# Reading a nanobody interface on a HicA toxin

A glutamate stands out among the lysines of one helix at this binding site. The target is a HicA-family addiction module toxin from Candidatus Atribacteria bacterium HGW-Atribacteria-1, and the binder is a nanobody. All structures and outcomes here are computed, and none has been tested experimentally.

Target: MSKYPIISGKRLIKALLKEGYIVYKGRRGKLGKGSHVSMKHPNNNRIITIVPNTSKDITKGLLATIRRQLNLSKEEFIKILSNS

Starting nanobody: QVQLVESGGGLVQAGGSLRLSCAASGNIKKFPLAGWYRQTPGSQRELVATIRLRPLSYAGNTNYVDSVKGRFTISGDNAKNTVYLQMSSLKPEDTAVYYCNLYINILERIKSYEYWGQGTQVTVSS

Structure prediction before any mutation:
């Protein structure tokens, strides 16, 4: 099972929160509230990503980018997302 | 609204043991992420140990800095809203102020809240 699931940005954020990643205040500018969410590994401030806070599905390319930024294998990432 | 109170610090001889406690007060139900950090004067705060109390399916729910592996054990008691650090085989280089840290994730609000205690001094004499 190597395929990324179809998942919205909002559901991806919740899956990562459920796994134990945290939201932090990034510098979002003043473009609009909730357009993206900065997330990090709680034990390592260098492991960070940004996830669109949207009901639209995330592209496979962006899912792969987020996975790599979080230092996750494909299998680990898919397991986290399947628990959303 | 949440306050963290550390206790259990003090003066101990090298080779000795201490158990630090971090009790959370206020209207909290569970804290999925907790940790202990330490700091010496003139240095940045250093991670010592963390524990993920959720999710149950995630492998490796504890993490330690290499210098304390095998000597320190972090644990949690959700019923008492308390996190512990059992420190054994203490060395003079373990001397520091130890701070407890707690994260609470609110999925519905897409928020994470971070809390710190005031710190407790641990001094290890040779």
């Amino acid at each position: 099972m190597s395929k990324y699931p179809i998942i919205s940005g909002k559901r991806l954020i919740k899956a990562l929160l459920k796994e134990g990643y945290i939201v932090y205040k990034g510098r979002r500018g003043k473009l609009g509230k909730g357009s993206h969410v900065s997330m990090k590994h709680p034990n390592n401030n260098r492991i960070i990503t940004i996830v669109p806070n949207t009901s639209k599905d995330i592209t496979k390319g962006l899912l792969a980018t987020i996975r790599r930024q979080l230092n996750l294998s494909k299998e680990e990432f898919i397991k986290i997302l399947s628990n959303s | 609204q949440v306050q963290l109170v550390e206790s259990g610090g003090g003066l101990v001889q090298a080779g000795g043991s201490l158990r630090l406690s971090c009790a959370a007060s206020g209207n909290i139900k569970k804290f999925p992420l907790a940790g202990w950090y330490r700091q010496t004067p003139g240095s940045q705060r250093e991670l010592v140990a963390t524990i993920r109390l959720r999710p149950l399916s995630y492998a490796g729910n504890t993490n330690y800095v290499d210098s304390v592996k095998g000597r320190f054990t972090i644990s949690g008691d959700n019923a008492k809203n308390t996190v512990y650090l059992q420190m054994s085989s203490l060395k003079p280089e373990d001397t520091a102020v130890y701070y407890c840290n707690l994260y609470i994730n609110i999925l519905e609000r897409i928020k994470s809240y971070e809390y710190w205690g005031q710190g407790t001094q641990v001094t290890v004499s040779s």

Numbering runs sequentially along each chain, without an antibody scheme. Every swap is in the nanobody, and each mutant is built from and compared with the current lead, initially the starting design.

## R52Y and N105Q

Problem: R52 in CDR2 hydrogen-bonds to target H41. N105 in CDR3 rests on target L17 and hydrogen-bonds to the backbone of L17 and Y21. Are R52Y and N105Q predicted to hold the target more firmly?

Solution: No, far less firmly, and no reliable pose emerges. Glutamine's extra carbon may push its amide past the backbone partners, though R52Y could also be responsible.

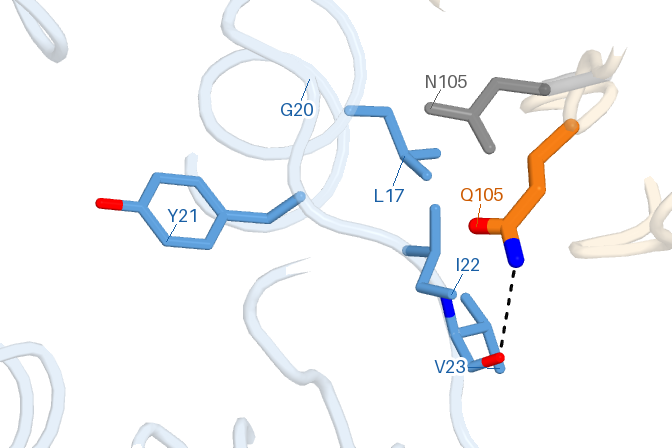
N105Q near target L17 and Y21, with the old side chain gray, the new one orange and target residues blue. Each close-up shows one of several predicted models, with close polar atoms joined by dashes; the text follows the consensus of the predictions, so the two can differ.

## Y103Q and L107F

Problem: In CDR3, Y103 lies against target I22, and L107 against target L17. Would Y103Q with L107F leave predicted binding unaffected?

Solution: No, it drops steeply, leaving the pose uncertain. Glutamine gives up a ring suited to covering isoleucine, and phenylalanine may be too bulky for leucine's place.

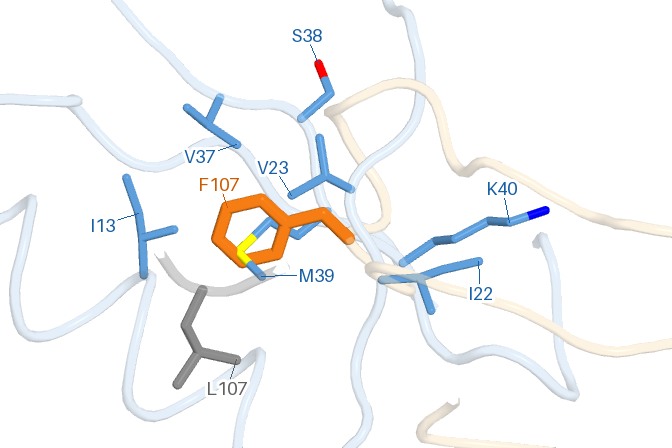
L107F overlaid on the earlier pose, near target I13, V23 and V37.

## L33S and T50D

Problem: L33 in CDR1 touches target P42, while T50 in CDR2 contacts and hydrogen-bonds to target N43. Are L33S and T50D likely to hurt the modelled interaction?

Solution: Yes, badly, and no dependable complex forms. Serine offers proline little nonpolar surface, and aspartate may place a charge where water cannot easily reach it.

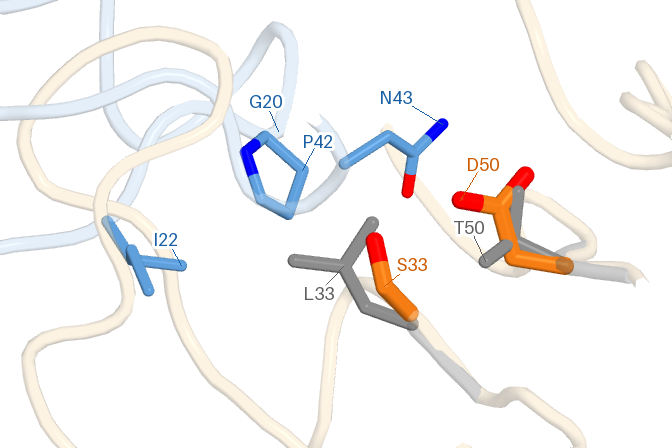
L33S and T50D overlaid on the earlier pose, near target P42 and N43.

## E108W and I110S

Problem: In CDR3, E108 has no lasting target contact, while I110 sits against target I13 and V37. Do E108W and I110S give a firmer predicted grip?

Solution: No, a much weaker one, with no trustworthy pose. Serine probably leaves those hydrophobic residues uncovered, but tryptophan's share cannot be separated.

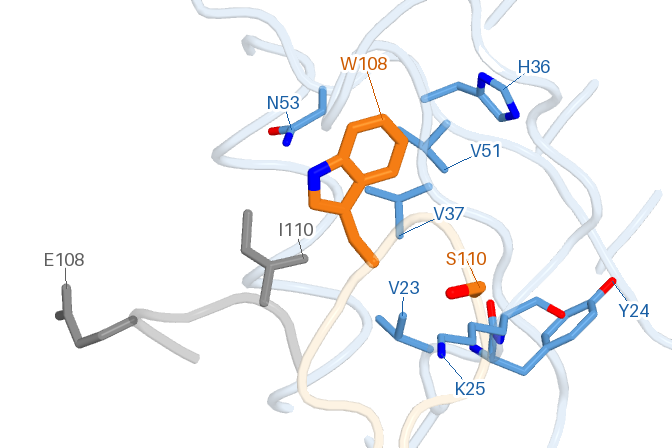
E108W and I110S overlaid on the earlier pose, near target V23, H36 and V37.

## T50L and Y103G

Problem: T50 hydrogen-bonds to target N43, and Y103 covers target I22. Is it true that T50L with Y103G leaves computed binding unchanged?

Solution: No, it falls sharply, and the binder's placement is unresolved. Leucine has no hydroxyl to offer and glycine no side chain, so both contacts may fail.

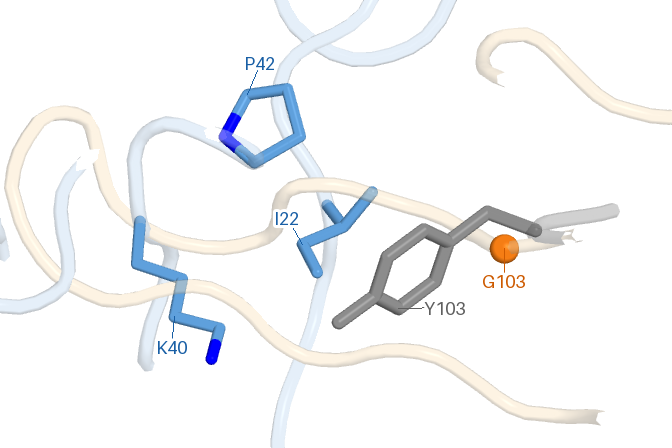
Y103G overlaid on the earlier pose, near target I22, K40 and P42.

## Y58R and I110L

Problem: Y58 in CDR2 leans on target E19, and I110 on target I13 and V37. Should Y58R and I110L be expected to harm binding?

Solution: No, they are predicted to help, and this mutant becomes the current lead. L110 lies along K10, I13 and K14 of the target helix, where lysine's carbon chains offer nonpolar surface. R58 has no stable contact here, but the backbones of binder L56 and S57 gain hydrogen bonds to target E19. Either swap could be behind the gain.

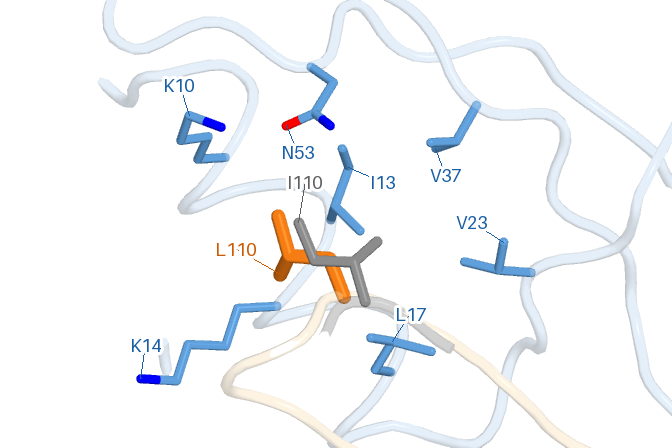
I110L near target K10, I13 and K14.

## L33P and S112Y

Problem: L33 touches target P42. S112 in CDR3 nestles against target I22 and V23 and hydrogen-bonds to the V23 backbone. Do L33P and S112Y tighten the modelled complex?

Solution: No, they loosen it greatly, and no convincing pose remains. Tyrosine may overfill serine's space, while proline may distort CDR1.

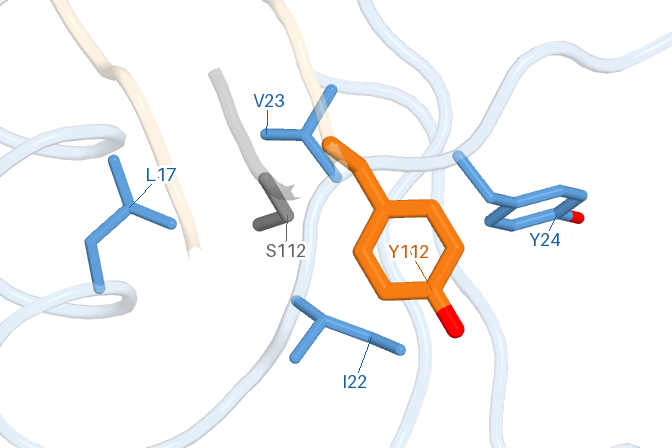
S112Y overlaid on the earlier pose, near target I22 and V23.

## L110R

Problem: L110 lies along target K10, I13 and K14. Would predicted binding be indifferent to L110R?

Solution: No, this swap alone cuts it severely and leaves no reliable pose. A positive charge probably suits neither the isoleucine nor the two lysines.

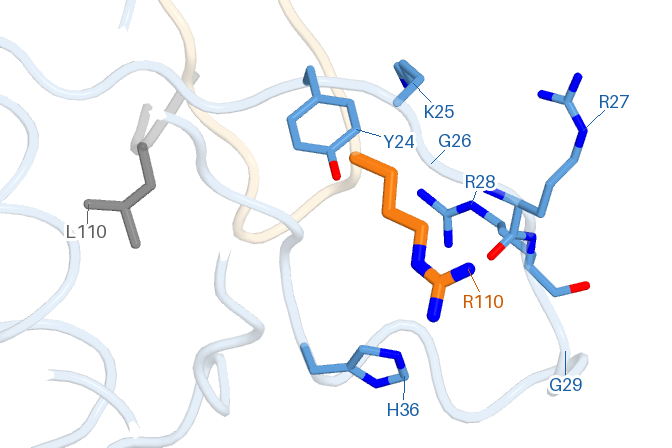
L110R overlaid on the earlier pose, near target K25, R27 and H36.

## A59N and L110E

Problem: A59 in CDR2 makes no persistent target contact, and L110 touches target K10, I13 and K14. Are A59N and L110E likely to damage the computed interaction?

Solution: Yes, heavily, with no settled pose. Glutamate might seem a match for lysines, yet serine, arginine and glutamate here all accompany large losses, suggesting a need for hydrophobic packing. A59N may contribute too.

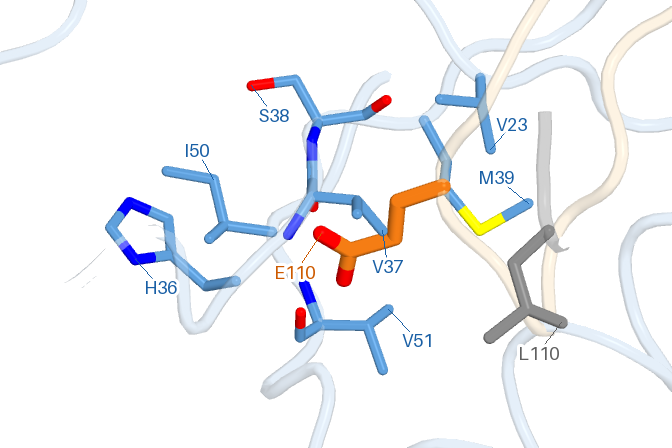
L110E overlaid on the earlier pose, near target V23, H36 and V37.

## P55I and Y103P

Problem: P55 in CDR2 grazes target K18, E19 and G20, while Y103 rests on target I22. Are P55I and Y103P predicted to secure the target better?

Solution: No, far worse, and the pose is undetermined. Removing one proline and adding another may reshape both loops, besides costing the tyrosine ring.

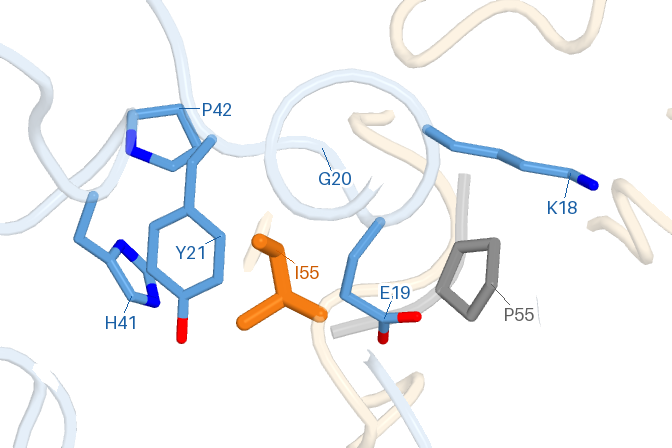
P55I near target K18, E19 and G20.

## L56R and S112N

Problem: L56 in CDR2 touches target E19, G20, Y21, H41 and P42, and its backbone bonds to E19. S112 bonds to the target's V23 backbone. Does modelled binding stay level with L56R and S112N?

Solution: No, it plunges, without a credible pose. Arginine may crowd the target loops, and asparagine, though polar, may be too long to replace serine.

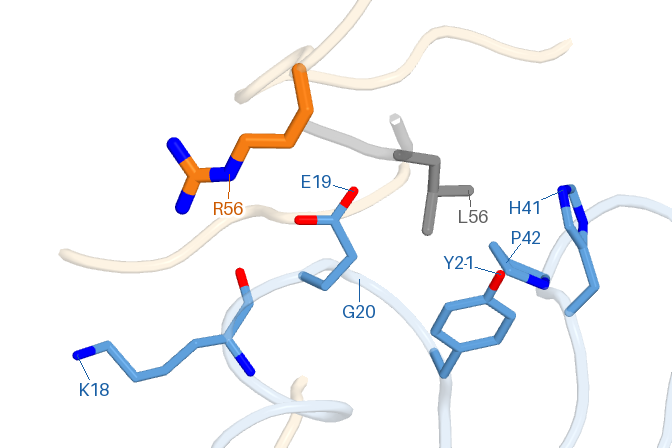
L56R overlaid on the earlier pose, near target E19, Y21 and H41.

## S112L

Problem: S112 sits against target I22 and V23, bonding to the latter's backbone. Is S112L expected to weaken the interaction?

Solution: Yes, greatly, and no dependable pose is found. Despite its hydrophobic neighbors, this position seems to need serine's small size, its hydroxyl or both.

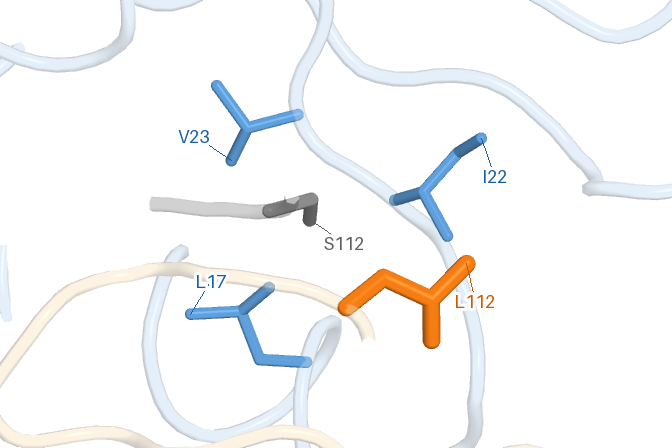
S112L near target L17, I22 and V23.

## Y103D and N105R

Problem: Y103 covers target I22, and N105 bonds to the backbone of target L17 and Y21. Do Y103D and N105R strengthen the predicted hold?

Solution: No, it is far weaker, with the placement in doubt. Aspartate is a poor partner for isoleucine, and arginine probably overshoots the backbone groups that asparagine reaches.

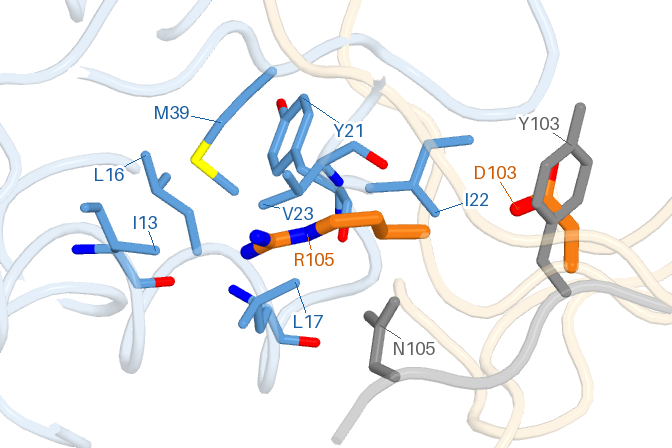
N105R and Y103D overlaid on the earlier pose, near target L17, Y21 and I22.

## Y103F

Problem: Y103 presses on target I22. Is it true that Y103F, which removes only the hydroxyl, leaves predicted binding intact?

Solution: No, it drops a long way. F103 still touches target I22, but binder L56 and S57 lose their hydrogen bonds to target E19. The hydroxyl seems to matter, although the contacts do not explain its effect on CDR2.

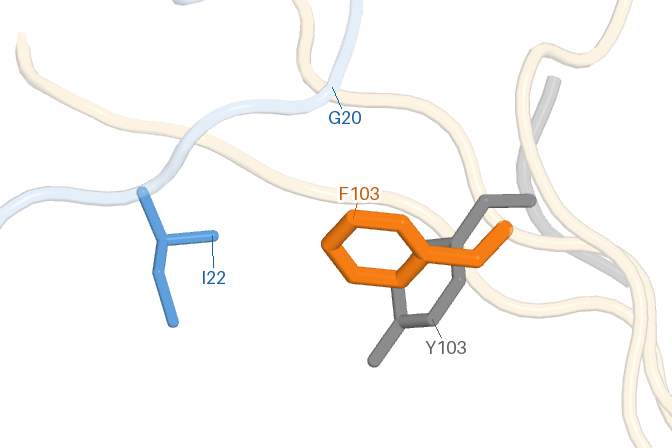
Y103F near target G20 and I22, with the old binder overlaid on the new pose.

## L33V and L56G

Problem: L33 touches target P42. L56 spreads over target E19, G20, Y21, H41 and P42, with a backbone bond to E19. Are L33V and L56G likely to hurt modelled binding?

Solution: No, they improve it, and this mutant becomes the current lead. V33 touches target G20 and P42, while G56 keeps no regular contact. Binder Y103 gains a hydrogen bond to target K40 and contact with P42, and binder T50 gains packing against target N43. Binder S57 loses its bond to target E19, and L110 its contact with target K10. Smaller side chains may let the binder settle differently, though neither swap is tested alone.

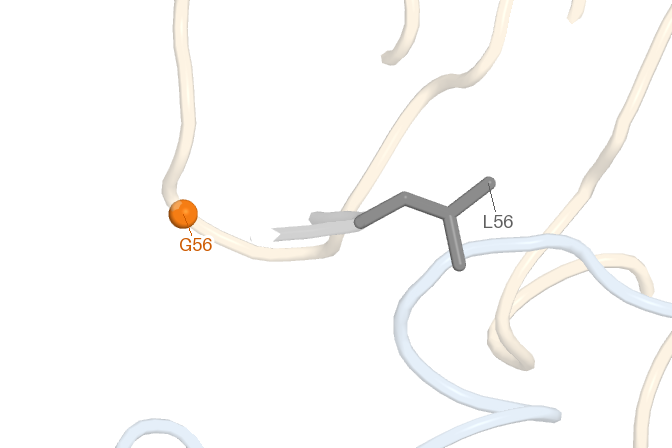
L56G with the old binder overlaid on the new pose, and no target residue close enough to draw.

## N105K and S112F

Problem: N105 bonds to the backbone of target L17 and Y21, and S112 to that of target V23. Do N105K and S112F bind the target more firmly in the model?

Solution: No, much less firmly, and no clear pose results. Both swaps enlarge short polar residues that probably need to sit close to the target's main chain.

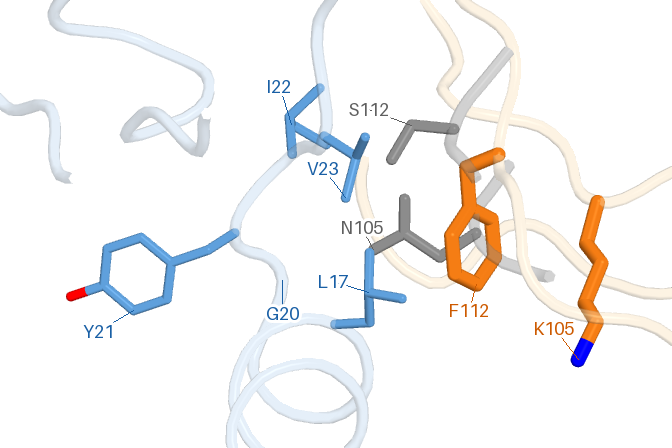
S112F and N105K overlaid on the earlier pose, near target L17, Y21 and V23.

## S57V

Problem: S57 in CDR2 now has no consistent target contact. Would S57V leave predicted binding unaffected?

Solution: No, it rises, and this mutant becomes the current lead. V57 rests on E76, K79 and I80 of another target helix, and its backbone hydrogen-bonds to target E19. Binder L110 also regains target K10. Valine's branched, nonpolar side chain probably anchors the loop against I80 and the neighboring carbon chains.

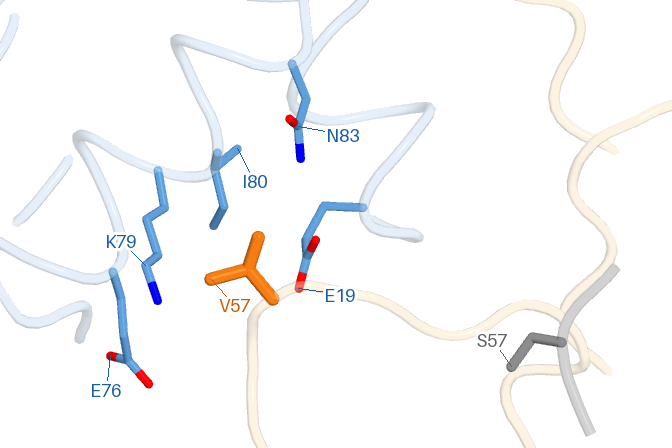
S57V near target E19, E76, K79 and I80, with the old binder overlaid on the new pose.

## P55A and R58Y

Problem: P55 has no steady partner. R58 now touches target Y21 and L72, hydrogen-bonds to H41 and bonds through its own backbone to E19. Are P55A and R58Y expected to impair binding?

Solution: Yes, predicted binding declines. A55 only brushes target K18. Y58 keeps the backbone bond, touches target E19, L72 and E76, and hydrogen-bonds to E76. Binder R52 picks up target H41, while L110 loses target K10. Arginine may fit better beside target Y21 and H41, or alanine may loosen the loop.

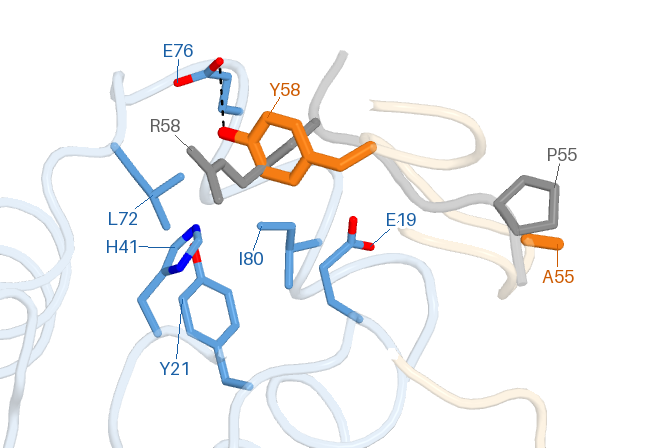
R58Y and P55A near target E19, H41, L72 and E76.

## R52V and G56P

Problem: R52 now forms a salt bridge with target E19, which G56 scarcely touches. Do R52V and G56P give firmer predicted binding?

Solution: No, it is less firm. V52 meets target P42, and P56 still just skims E19. Binder V33 gains target I22, and framework N63 bonds to the target's N43 backbone. However, binder T50 loses its packing on target N43, and R58 loses target H41 and L72. The missing salt bridge is a plausible cause, though proline may also strain the loop.

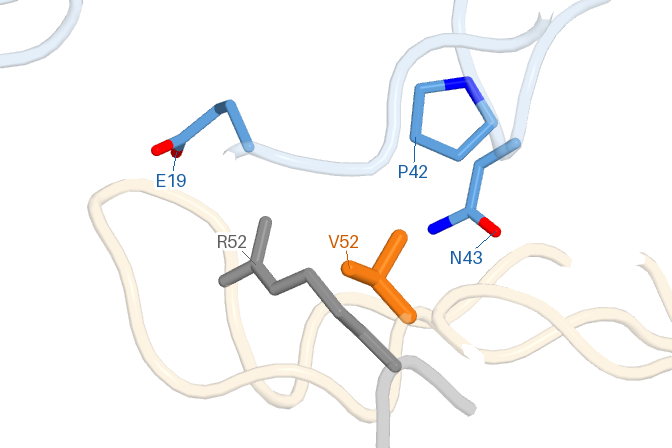
R52V near target E19, P42 and N43.

## What this target wants

The best design carries L33V, L56G, S57V, Y58R and I110L. Its predicted binding is far better than the starting design's, and its interface is modelled with confidence.

Final nanobody: QVQLVESGGGLVQAGGSLRLSCAASGNIKKFPVAGWYRQTPGSQRELVATIRLRPGVRAGNTNYVDSVKGRFTISGDNAKNTVYLQMSSLKPEDTAVYYCNLYINILERLKSYEYWGQGTQVTVSS

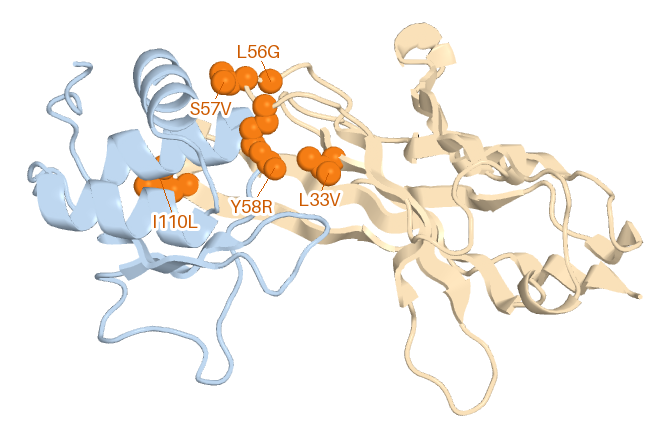
The final complex, with the target pale blue, the binder pale orange and side chains that differ from the start as orange spheres.

In CDR3, the predictions favor short polar residues facing the target backbone: N105 at L17 and Y21, and S112 at V23. They favor Y103, hydroxyl included, against target I22 and K40, and aliphatic residues along the target helix, with L107 on L17 and K18 and L110 on K10, I13 and K14.

In CDR2, they favor surrounding target E19 with a salt bridge from R52 and backbone bonds from V57 and R58. Beside a small G56, nonpolar V57 reaches target I80, and R58 reaches target Y21, H41 and L72. Binder V33 covers target P42, and T50 supplies a hydrogen bond to target N43.

The predictions argue against enlarging binder positions 105 or 112, putting polar or charged residues at 110, or replacing Y103, even with phenylalanine. Single swaps support the advice at 57, 103, 110 and 112, while the rest depends on paired swaps and modelled contacts and is less certain.